The starting design was an 83-residue minibinder that laid its second and third helices against a Bacillaceae glyoxalase/fosfomycin resistance/dioxygenase domain-containing protein.

Target: MKTLNIHHVGFEVKSQELTRFIYEKYLGFRTEQYMELEGEKIVFLVNDRLRIELIENGRIDEKGLYEAHICFETDCLQILNEKDVSILEGPIRMGNGWTIVFIEGNNGERIELLKRI

Starting binder: SPDKERMDELAAQLIDTAAKLKAAKAKGPKADKAEIERLTFKALSITKQLLDVIKKSDEDSQPYLLVIAQALIEVFKPIAANQ

From helix 2, binder Leu44 and Lys48 met a target helix around Tyr26. Helix 3 crossed the target's strands, with binder Ala69 and Ile73 against target Val9 and Ile70. All structures and outcomes here came from computation, and none was measured experimentally.

Following L44M+L65T, the complex was predicted to be far less stable than with the starting design. Binder Met44 traded target Ile22 and Tyr26 for Leu27, while the short Thr65 only grazed target Arg49, where leucine had packed. Either loss could have mattered, and the start remained the current lead.

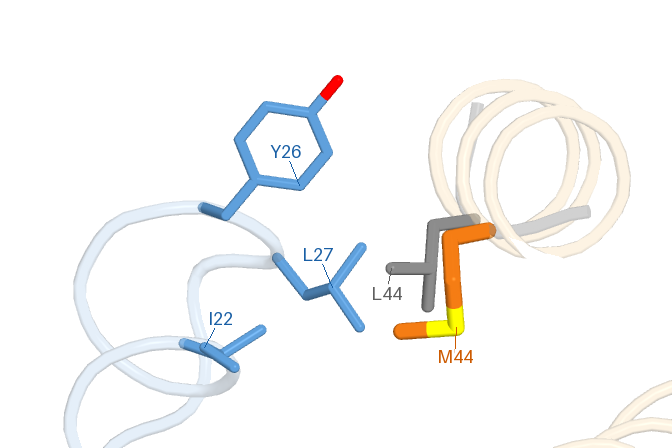
L44M beside target Ile22, Tyr26 and Leu27, with the old side chain gray, the new one orange and the target residues blue. In every panel, a dashed line is a polar contact in that particular model; some don't hold up in repeat predictions, and the text doesn't count them.

Modeling suggested that, upon L65M, the binder lost affinity. Methionine kept this helix 3 position against target Arg49 and also reached Leu50, so the contacts did not explain the decline.

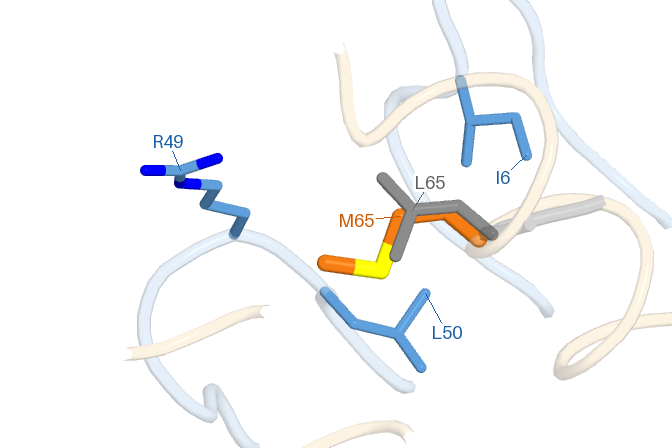
L65M near target Ile6, Arg49 and Leu50.

Predicted affinity for I68Y+F76Y was severely compromised. On helix 3, Ile68 had skimmed target Leu50, and Phe76 had nestled among target Phe11, Thr19, Ile22 and Tyr23. The new design could not be placed reliably, so crowding by the tyrosines was only a possible cause.

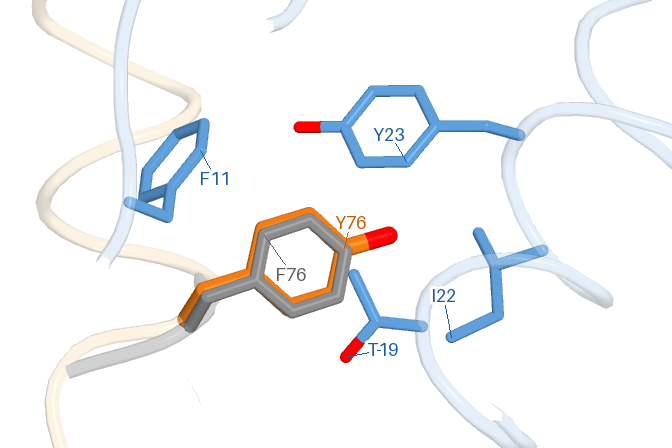
F76Y laid onto the earlier pose, with target Phe11, Thr19, Ile22 and Tyr23.

Following F76Q, the modeled complex was more stable. Glutamine gave up target Thr19 and Ile22 but stayed against Phe11 and formed a hydrogen bond to Tyr23. An amide apparently suited this partly polar site better than a ring did, and this design became the current lead.

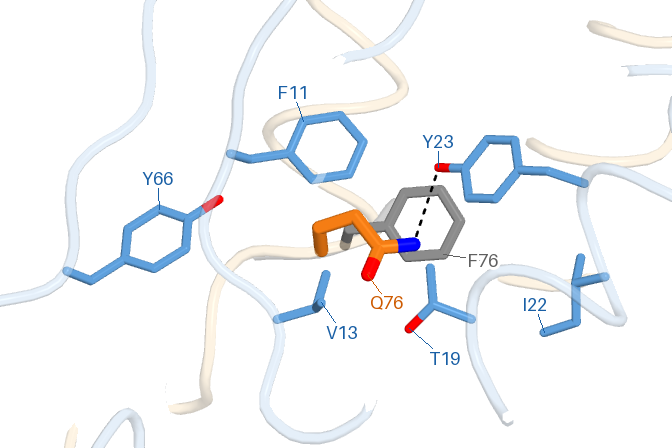
F76Q among target residues including Phe11, Thr19, Ile22 and Tyr23.

Upon L44F, the binder was predicted to gain affinity. Phenylalanine preserved leucine's contacts with target Ile22 and Tyr26 and added Tyr23 and Leu27. The broad ring probably covered this hydrophobic face of the target helix more fully. It joined Gln76 in the current lead.

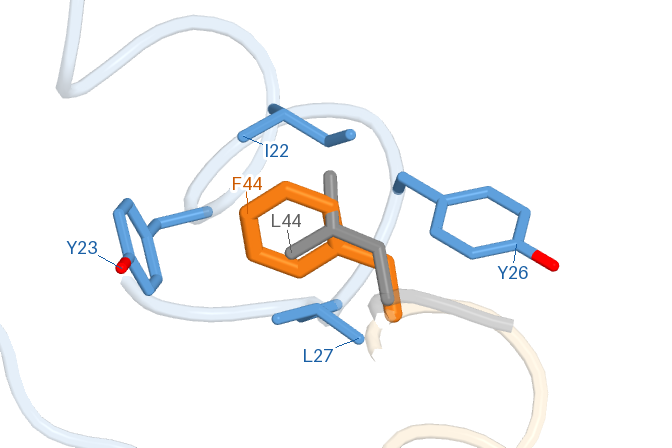
L44F against target Ile22, Tyr23, Tyr26 and Leu27.

For I68Y+L72F, computed affinity fell sharply. Binder Leu72 had rested against target Phe11 and Tyr23, with binder Ile68 one turn away. Two rings may have been too bulky for this face of helix 3, but no trustworthy pose emerged to confirm it.

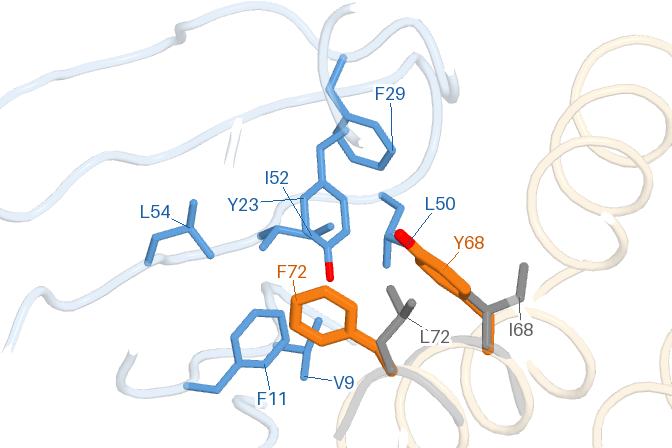
I68Y+L72F overlaid on the earlier pose, near target Phe11, Tyr23, Leu50 and Ile52.

With Q76M, the complex was modeled as less stable. Methionine touched target Phe11, Thr19, Tyr23 and Tyr66, but the hydrogen bond to Tyr23 was gone. That bond seemed to be worth more than wider nonpolar contact, and glutamine stayed.

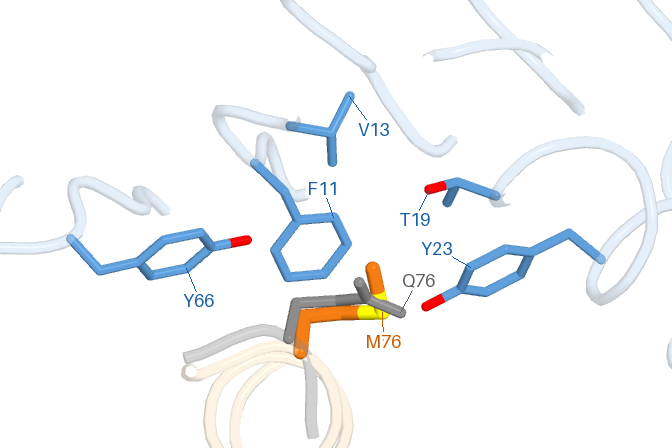
Q76M with target Phe11, Thr19, Tyr23 and Tyr66.

Modeling indicated that K48R+I73E cost the binder affinity. Binder Arg48 held target Tyr26 but lost Leu27, while binder Glu73 held target Ala68 and Ile70 but lost Val9. Burying a carboxylate against nonpolar strands was a plausible penalty, although neither replacement was tried alone.

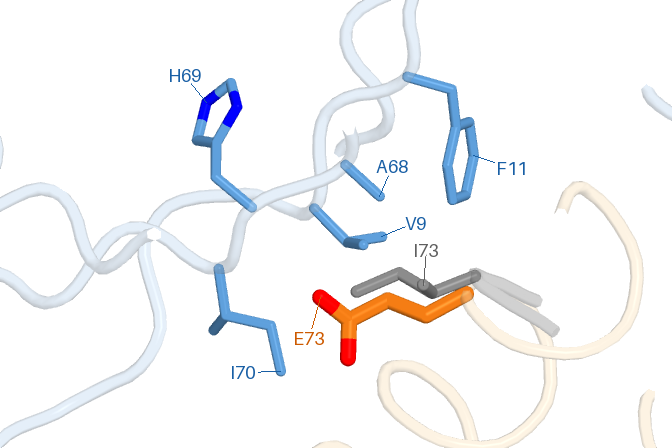
I73E facing target Val9, Ala68 and Ile70.

Affinity for Q62L was predicted to be compromised. Early in helix 3, Gln62 had leaned on target Asn5 and hydrogen-bonded to the backbone of target Ile6. Leucine touched Ile6 but had no polar group to make that bond, which likely accounted for the loss.

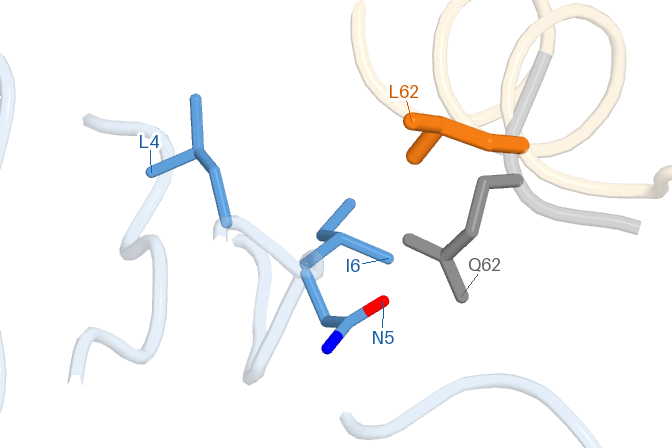
Q62L beside target Leu4, Asn5 and Ile6.

Following L65M, this time on the lead carrying L44F+F76Q, the computed complex was less stable. Both side chains contacted target Arg49 and Leu50, so the contacts again offered no explanation. The more flexible methionine may simply have cost more to hold in place.

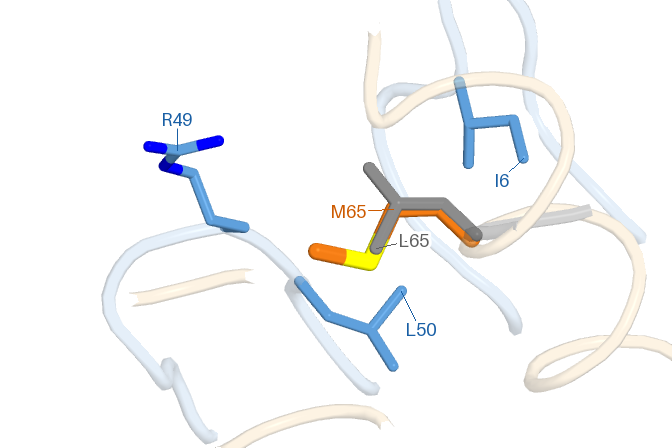
L65M alongside target Ile6, Arg49 and Leu50.

Upon K55M+S61L, the binder was predicted to lose a great deal of affinity. Lys55 on helix 2 had formed a salt bridge with target Asp48, and Ser61 on helix 3 a hydrogen bond with target Arg49. No dependable pose resulted, perhaps because the nonpolar replacements removed both polar links to this charged loop.

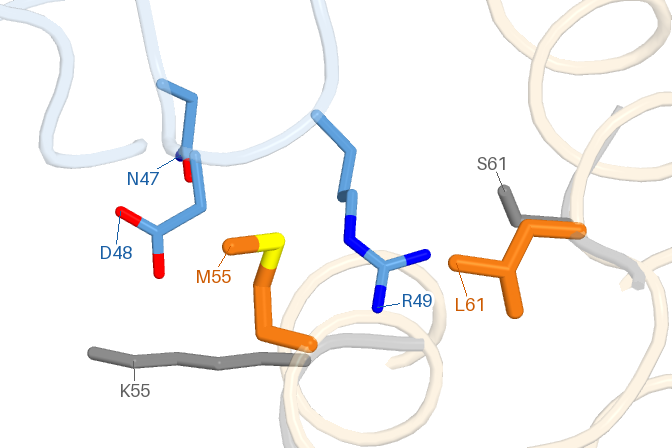
K55M+S61L superimposed on the earlier pose, with target Asn47, Asp48 and Arg49.

Expected affinity for F44W was essentially unaltered. Tryptophan retained target Ile22 and Leu27 but not Tyr23 or Tyr26, and other helix 2 contacts slipped away too. The larger ring seemed to be tolerated without adding anything, so the current lead kept Phe44.

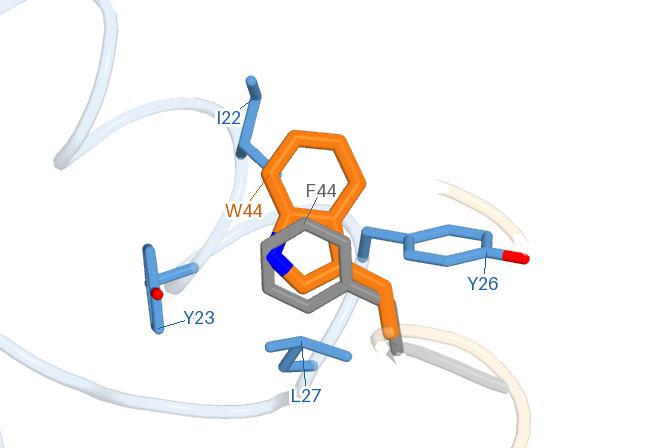
F44W near target Ile22, Tyr23, Tyr26 and Leu27.

After K55R+A69M, the modeled complex was about equally stable. Arginine maintained the salt bridge to target Asp48, and binder Met69 reached beyond target Val9 and Ile70 to Ile6 and Leu50. Losses elsewhere, including binder Leu51 against target Phe29, may have offset that. Neither replacement was kept.

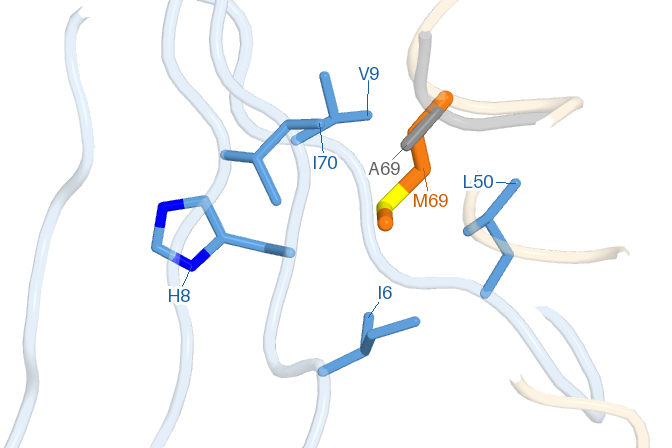
A69M among target Ile6, Val9, Leu50 and Ile70.

Modeling suggested that, upon I68L+K77R, the binder gained affinity. Two glancing contacts became real packing: binder Leu68 on target Leu50, and Arg77, in the loop after helix 3, on target Tyr66. Binder Leu72 also reached target Ile52, although binder Lys55 lost its salt bridge. Closer fit at either site could have helped, and both replacements entered the current lead.

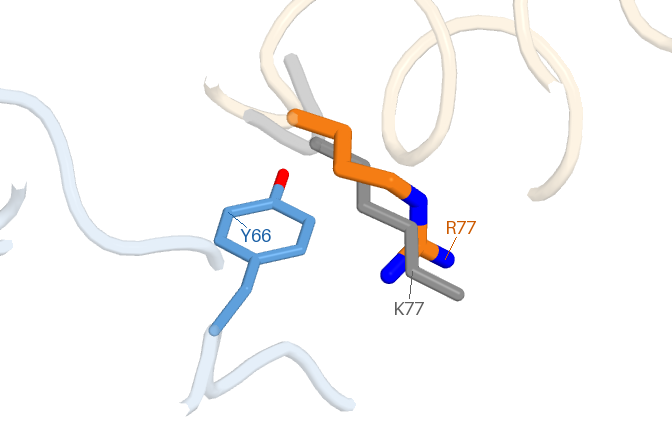
K77R next to target Tyr66.

For P78Q, predicted affinity was reduced. The loop proline had sat against target Ile60 and Tyr66, whereas glutamine found no lasting partner. Binder Ala80 picked up target Tyr66, but binder Leu72 left target Phe11, Tyr23 and Ile52. Proline's rigidity may have helped to seat the preceding helix.

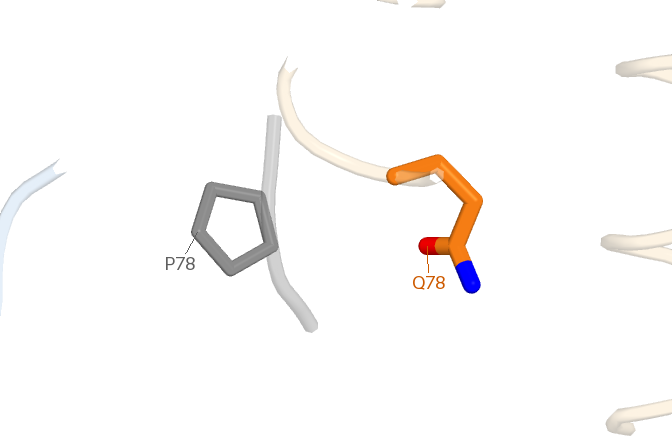
P78Q with the old binder laid onto the new pose and no target residue near enough to draw.

Following L51K, the complex was computed to be far less stable. This helix 2 leucine had packed against target Phe29, Asn47 and Leu50, and lysine kept only Asn47. A charge was presumably a poor match for the hydrophobic part of that patch.

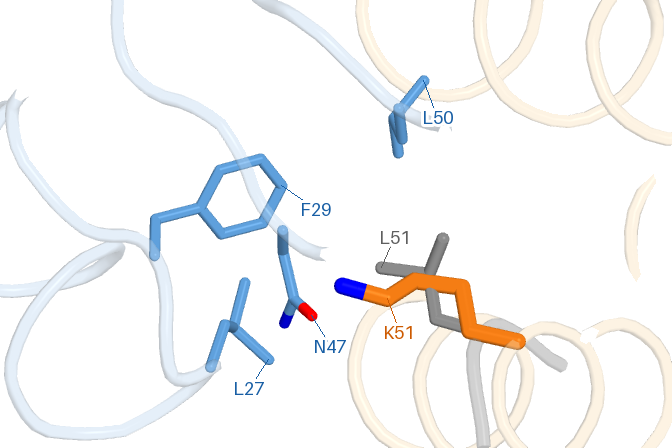
L51K with target Phe29, Asn47 and Leu50.

With L65V+R77L, the binder lost predicted affinity. Binder Val65 kept target Arg49 but swapped Leu50 for Ile6, and binder Leu77 scarcely reached target Tyr66. Binder Ile73 also lost its packing and backbone hydrogen bond to that tyrosine. Either replacement could have been responsible, and both were dropped.

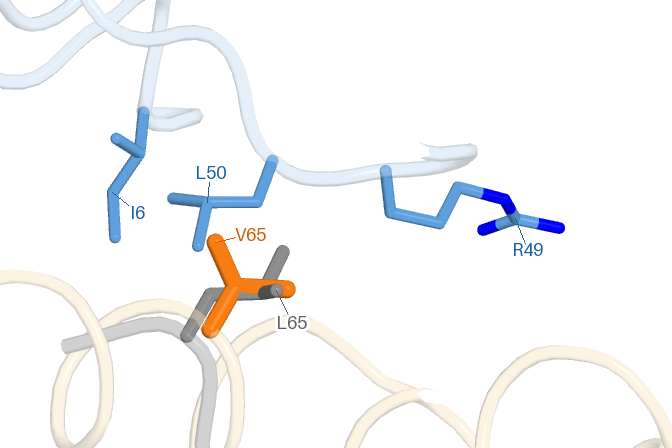
L65V near target Ile6, Arg49 and Leu50.

The best design overall carried L44F+I68L+F76Q+K77R. It had a confidently modeled interface and was predicted to bind far better than the start.

Final binder: SPDKERMDELAAQLIDTAAKLKAAKAKGPKADKAEIERLTFKAFSITKQLLDVIKKSDEDSQPYLLVLAQALIEVQRPIAANQ

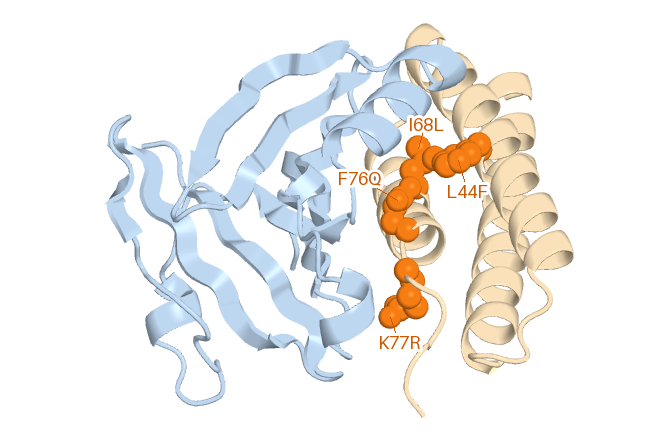
The final complex, with the target pale blue, the binder pale orange and the side chains changed by L44F+I68L+F76Q+K77R as orange spheres.

For this target, the predictions favored a hydrophobic binder face with a few well-placed polar groups. Helix 2 did best with an aromatic at 44 against the target helix and leucine at 51 by target Phe29. On helix 3, leucines at 65, 68 and 72, together with Ala69 and Ile73, covered the target's strands. Glutamines at binder positions 62 and 76 supplied hydrogen bonds to the target's Ile6 backbone and Tyr23. In the binder's loop, Pro78 and Arg77 met target Tyr66, though arginine's gain was seen only together with Leu68.

The models argued against lysine at binder position 51, methionine at 65, the nonpolar replacements tried for either glutamine, and glutamine in place of Pro78. On the weaker evidence of paired replacements, they also disfavored tyrosine at 68, shorter side chains at 65, an acid at 73, and making both 55 and 61 nonpolar beside the target's charged loop.